# Antibody mutations against a TPM domain

Our target was a TPM domain-containing protein from an unclassified Candidatus Omnitrophota bacterium. Its site was largely basic, spanning helices, a short strand and loops. All structures and binding outcomes here were computed, and none came from an assay.

Target: MVKYLDKNSEAEVTAAIRRAEHKTSGEIRVHLRRKCKGDVFEAARKIFHKLRMHKTKHRNAVLIYVALDSRQFAVLGDRGIHEKVGDLFWKETRDKMKSLFSQARVKEAIVAGVMDAGEKLKYYFPTEKADKNELSDTITAD

Starting antibody Fv: VH: EVQLEQSGAELMKPGASVKISCKATGYKFKWFPTEWIKQRPGHSLEWIGEIYPMYDTSYYNEKVKGKVTFTADASSNTAYMQLSSLTSEDSAVYYCARDDKGGFYWGQGTTLTVSS VL: DIELTQSPATLSVTPGDSVSLSCRASQSVKDSLHWYQQKSHESPRLLIKYASESVSGIPSRFSGSGSGTDFTLSINSVETEDFGVYFCQQDLKDTDTFGGGTKLDIK

Here is the predicted structure of the unmutated complex.
């Protein structure tokens, strides 16, 4: 069981990840924690490496990092994504998530972020023949 | 051109510590993991682990836990591996490598001999 | 850890022969399997990545195939410069692992 989601919410997020990944060769992961001290993007980068998310074939993994009590989140794409797009690529995704978080709709915000990331990645990283899930877990927490 | 230049051969006594360096040129060192691999004569290659300077994090093979420490200096584009409490089983050639989009691109190797 | 078993351990051939080297994984590594050549007193050189993808600067006589647990490196018309040891590597999960190697000797 993931620390900060009930079983139904965890199942919905997991299913959303699988659906989003069906559309793209990119891999999407969610990391949850209670609080984040300091810069949320720097914290997300450390988790990204700890989870070995840089080990994808196209360097196109995406981490959705959420610090629930700190009300902070980050959407972090790997170098392969950054090479194809600019800094504003995730803005719409972040805006959708921020809106839902402000309404205390946590699971929905995460699902929206996952599904939106999948649609955006589909354009640049469509599903390839024999694409496989390269990372171990879909949701992690600390 | 991408290059990984390792420090020279080391002859050490059992119980000592040694630090091997790996200087990177021709790429953005901070943005790539640096891999470390051990090769003993008559044995397969053994992955030791990696350091990712961008994230200031390291990931170690469980088999070398407590033996090995990675550091990096982004200002000099240099990764380091320290081996402690040396034994004859640490005698090997040690490689650094860059991991980028599948597979490794290797340095020239550093021979470590631990002799009593 | 995922074990990689290479066979044969040694293969003796005459230049001009075509050969196949095997790497078998203890569990699926999907296509995250890479091949290296190591000549005497040299560091390994990447030959094939992701089971079958070519690498810039590697002669076309080298090719790879397979997925999951069974992988093959093929060398069409071996040249004298090809003698050495060949390793497979997987990097799918947690710990990267290497096969024990196949030594390609001149007959």

Numbering runs sequentially along each chain. Antibody residues carry HC (heavy chain) or LC (light chain), and unmarked residues are the target's. Each variant was built on and compared with the incumbent, the best design so far.

## HC D100W

We began in CDR-H3, where HC D100 only grazed R79. For this binder, the mutation was predicted to hinder binding severely. No reliable pose emerged. Perhaps tryptophan was too bulky, or the acid had suited its basic surroundings.

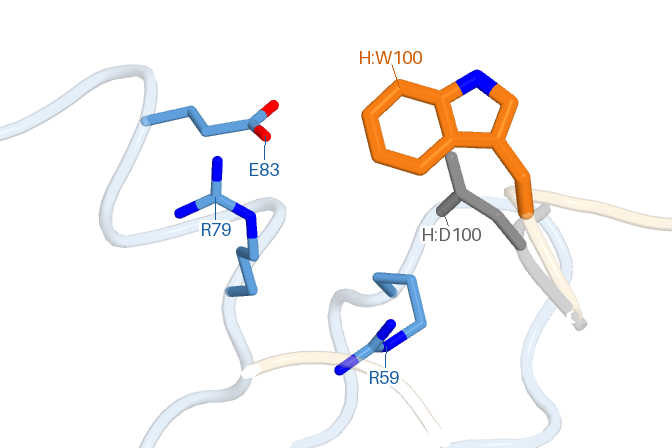
HC D100W near R59, R79 and E83, with the old side chain gray, the new one orange and target residues blue. Throughout, dashed lines are the polar contacts of just the one model drawn; the discussion ignores those that don't recur across predictions.

## HC E50I/S58L

In CDR-H2, HC E50 hydrogen-bonded to H49 and H54 and formed a salt bridge with R52, while HC S58 brushed H49. With both mutations, the modelled complex appeared far less stable than the incumbent. Its pose was uncertain. Isoleucine cannot make glutamate's polar bonds, though either mutation could have been responsible.

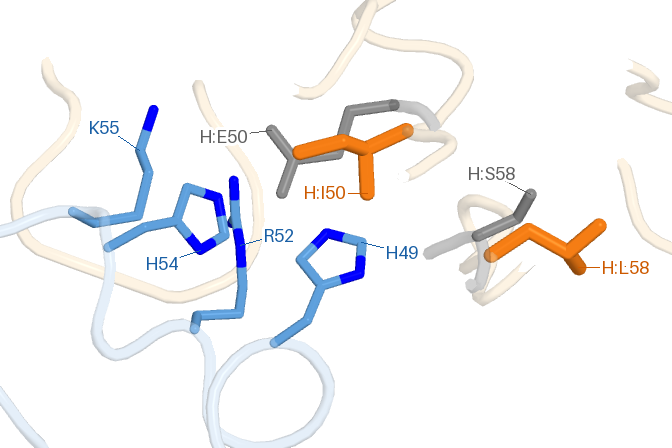
HC E50I/S58L, overlaid on the earlier pose, near H49, R52, H54 and K55.

## LC Y50N/K93Y

LC Y50, in CDR-L2, rested against K57; LC K93, in CDR-L3, had no lasting target contact. Predicted binding worsened sharply. Without a dependable pose, the contacts could not tell us why.

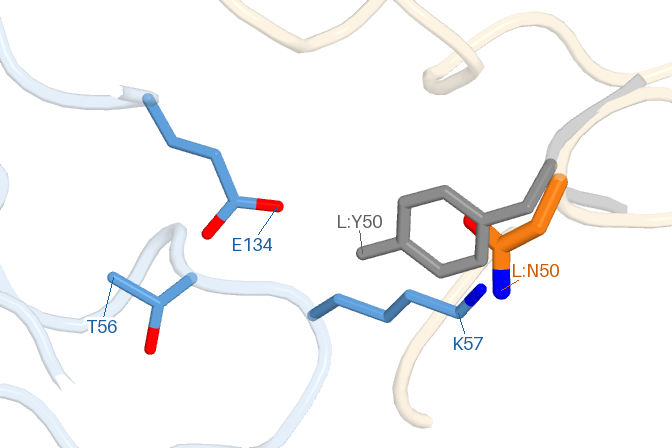
LC Y50N, overlaid on the earlier pose, near T56, K57 and E134.

## LC D94Q

LC D94, in CDR-L3, made a backbone hydrogen bond to R52. With glutamine introduced, the computed verdict was essentially no change, so we kept aspartate. Glutamine retained the bond and also leaned on R52. A backbone interaction presumably needed no particular charge.

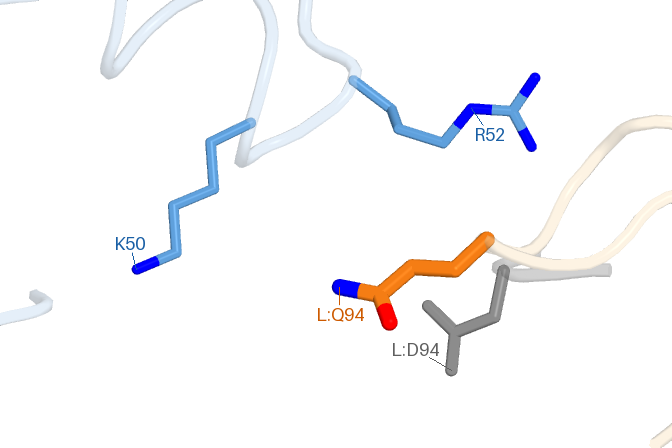
LC D94Q beside K50 and R52.

## HC Y52V/LC D31Y

HC Y52, in CDR-H2, lay against H49 and H54 and hydrogen-bonded to R59. LC D31, in CDR-L1, formed a salt bridge with K57 but sat near the like-charged E134. This pair was predicted to hinder binding. No clear pose formed, and losing either the ring or the acid might explain it.

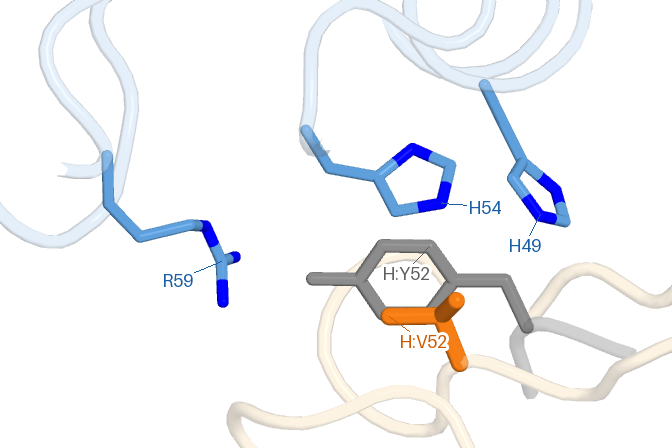
HC Y52V near H49, H54 and R59.

## HC F32L

HC F32, in CDR-H1, pressed against R79. Carrying leucine, the modelled complex appeared much less stable than the incumbent. The pose became unreliable. A flat aromatic face can stack against arginine, which leucine probably could not imitate.

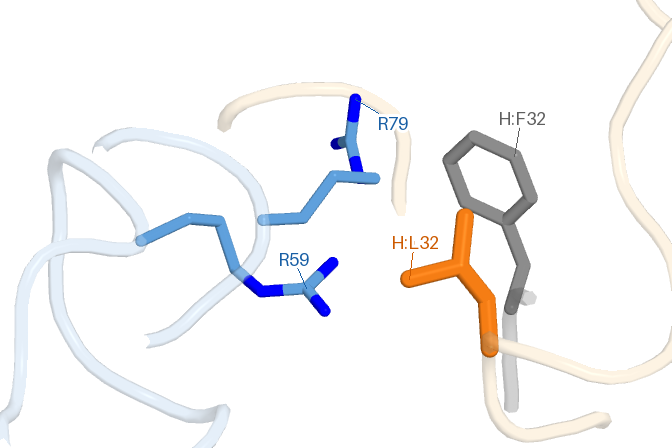
HC F32L, overlaid on the earlier pose, near R59 and R79.

## HC Y52T/LC D31E

We returned to HC Y52, against the histidines, and LC D31, paired with K57. Predicted binding worsened greatly. Again the pose was unresolved. Because glutamate preserved the charge, suspicion fell on the missing tyrosine, although neither position was tested alone.

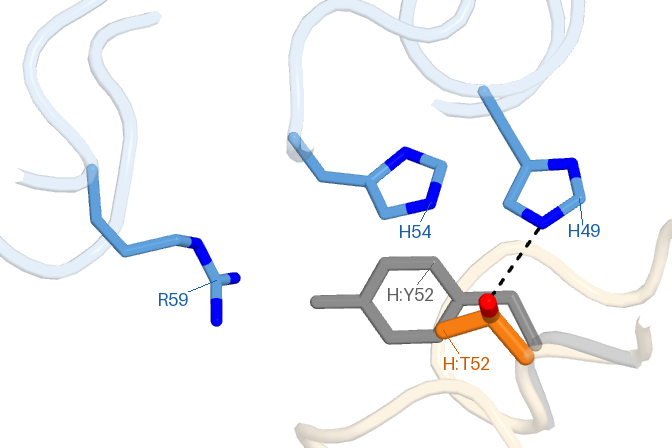
HC Y52T near H49, H54 and R59.

## HC M54F

HC M54, in CDR-H2, had no consistent contact with the target. With phenylalanine, the computed verdict was improvement, and this variant became the incumbent. The ring settled against R79 and H82, plausibly offering a rigid surface that flexible methionine lacked. HC W31 also gained a backbone hydrogen bond to R79 and contact with E83, while HC Y52 hydrogen-bonded to D78.

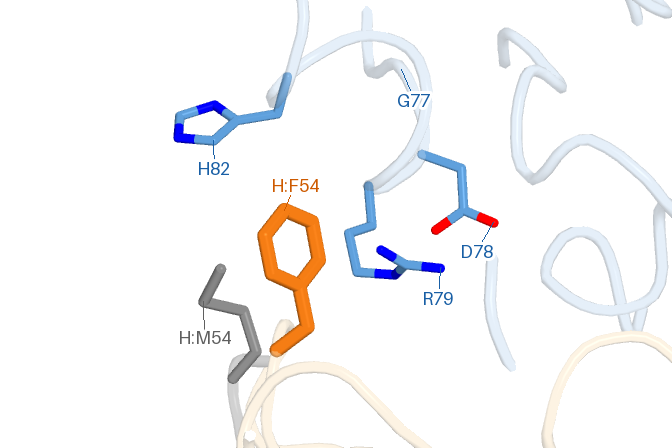
HC M54F near G77, D78, R79 and H82, with the old binder overlaid on the new pose.

## HC P33I/Y55M

HC P33, in CDR-H1, skimmed H54 and R59. HC Y55, in CDR-H2, touched R45, F48 and L76 and hydrogen-bonded to the G77 backbone. Together, the mutations were predicted to help binding, and both were carried forward.

Isoleucine packed against H54. Methionine lay against R45 and F48, with a backbone hydrogen bond to R45, while HC W31 lost E83. Better nonpolar fit may have outweighed the lost tyrosine bond, but neither mutation could take sole credit.

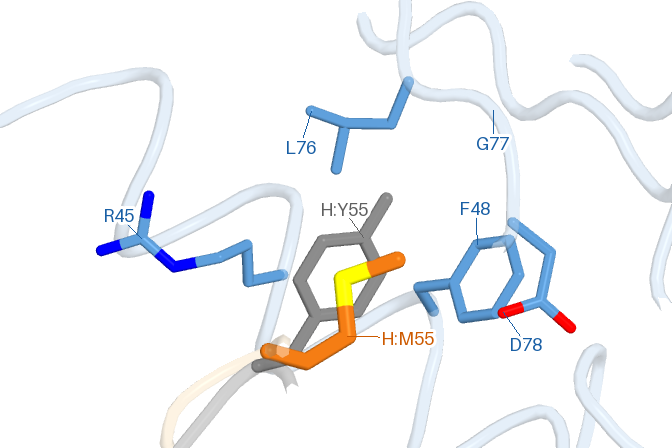
HC Y55M among R45, F48, L76, G77 and D78.

## HC E50I/LC Y50L

HC E50 still engaged H49, R52 and H54, and LC Y50 still touched K57. With these mutations, the modelled complex appeared far less stable than the incumbent. No trustworthy pose remained. Both variants containing HC E50I had fared badly, implicating the glutamate's polar network without isolating it.

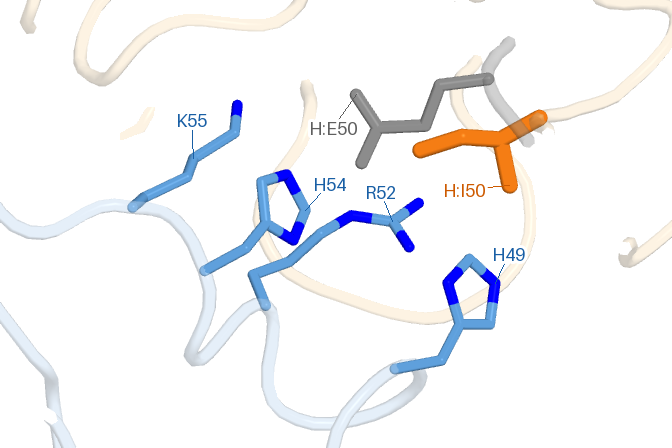
HC E50I near H49, R52, H54 and K55.

## HC Y59F/LC Y50F

HC Y59, in CDR-H2, lay against H49 and R52, and LC Y50 against K57. Predicted binding held, and the incumbent stayed. HC F59 kept its partners and added K50, LC F50 lost steady contact, and HC D100 gained a salt bridge with R79. Either the hydroxyls mattered little, or gains offset losses.

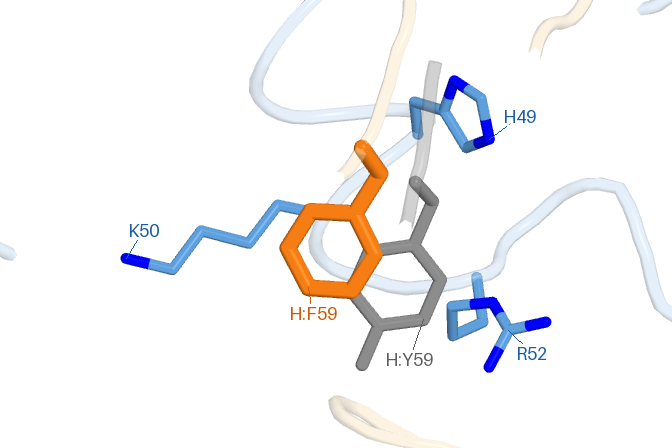
HC Y59F beside H49, K50 and R52.

## HC T57A

HC T57, in CDR-H2, nestled against R45, K46 and H49, hydrogen-bonding to the histidine. With alanine, the computed verdict was severe impairment. Only packing against H49 survived, suggesting that threonine's hydroxyl and branched shape together had secured this helix.

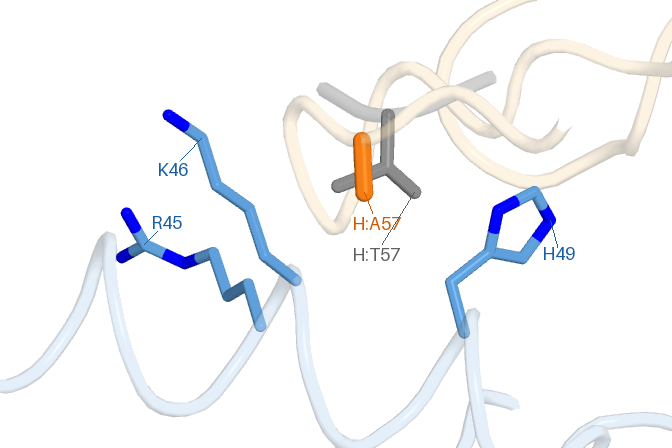
HC T57A beside R45, K46 and H49.

## HC F54L/LC Y50R

HC F54 covered D78, R79 and H82, while LC Y50 met K57. This pair was predicted to be roughly binding-neutral and was not adopted. Leucine retained only R79, arginine scarcely reached K57, and HC K101 came near the like-charged R79. These contacts did not explain the tolerance.

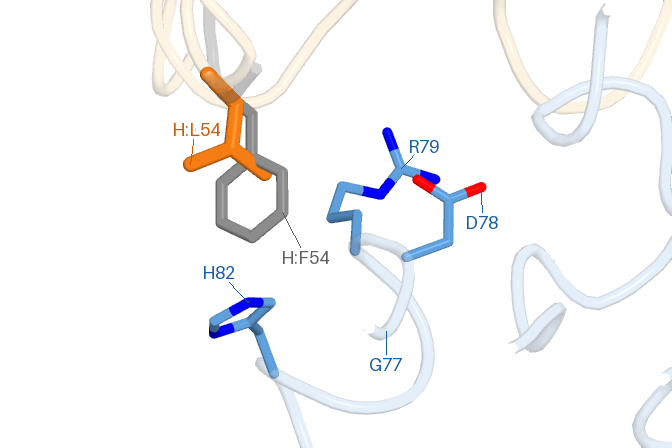
HC F54L near G77, D78, R79 and H82.

## HC I33L/K101R

HC I33 packed against H54, and HC K101, in CDR-H3, grazed K57. Carrying both mutations, the modelled complex appeared more stable than the incumbent, which it replaced. Leucine kept H54, and arginine only brushed K57 and R59. Meanwhile R59 lost its hydrogen bond with HC Y52 and gained a salt bridge with HC D99, so the benefit may have been indirect.

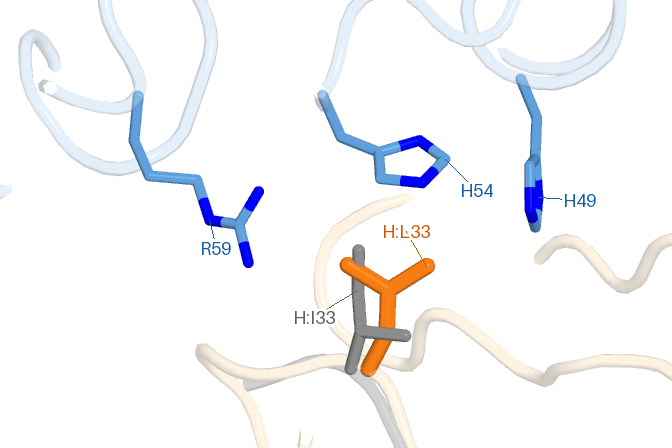
HC I33L near H49, H54 and R59.

## HC P33L/M54F/Y55M/K101R

That variant was the best overall, with a confidently modelled interface and far better predicted binding than the start.

Its sequence: VH: EVQLEQSGAELMKPGASVKISCKATGYKFKWFLTEWIKQRPGHSLEWIGEIYPFMDTSYYNEKVKGKVTFTADASSNTAYMQLSSLTSEDSAVYYCARDDRGGFYWGQGTTLTVSS VL: DIELTQSPATLSVTPGDSVSLSCRASQSVKDSLHWYQQKSHESPRLLIKYASESVSGIPSRFSGSGSGTDFTLSINSVETEDFGVYFCQQDLKDTDTFGGGTKLDIK

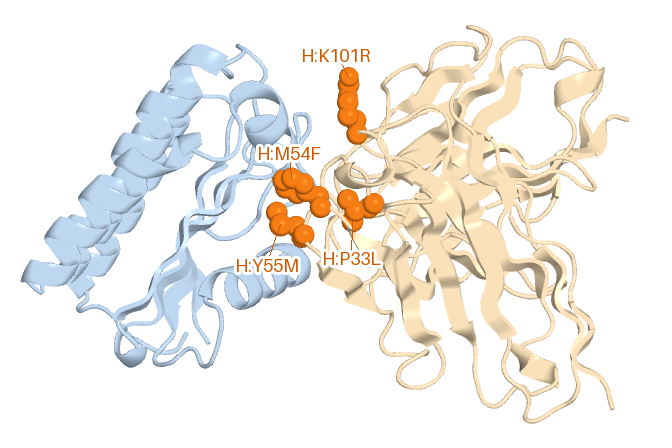
The whole final complex, with the target pale blue, the binder pale orange and side chains differing from the start as orange spheres.

## What the predictions favored

So what did this target want? Its basic residues were met by acids: HC E50 and LC D96 at R52, HC D99 at K55 and R59, LC D91 at K55, and LC D31 at K132. Around R79 and H82, the predictions favored aromatics at HC W31, F32 and F54, although leucine was tolerated at HC 54 in a paired variant.

Along H49 and H54, they favored HC E50's hydrogen bonds, HC T57's small polar branch, rings at HC 52 and 59, and an aliphatic side chain at HC 33. Methionine at HC 55 suited the patch formed by R45, F48 and L76. LC 94, bonding through its backbone, accepted glutamine.

The clearest things to avoid were HC F32L, T57A and D100W, each predicted to be very damaging alone. Paired variants also argued, less directly, against a hydrophobe at HC 50 or a small residue at HC 52.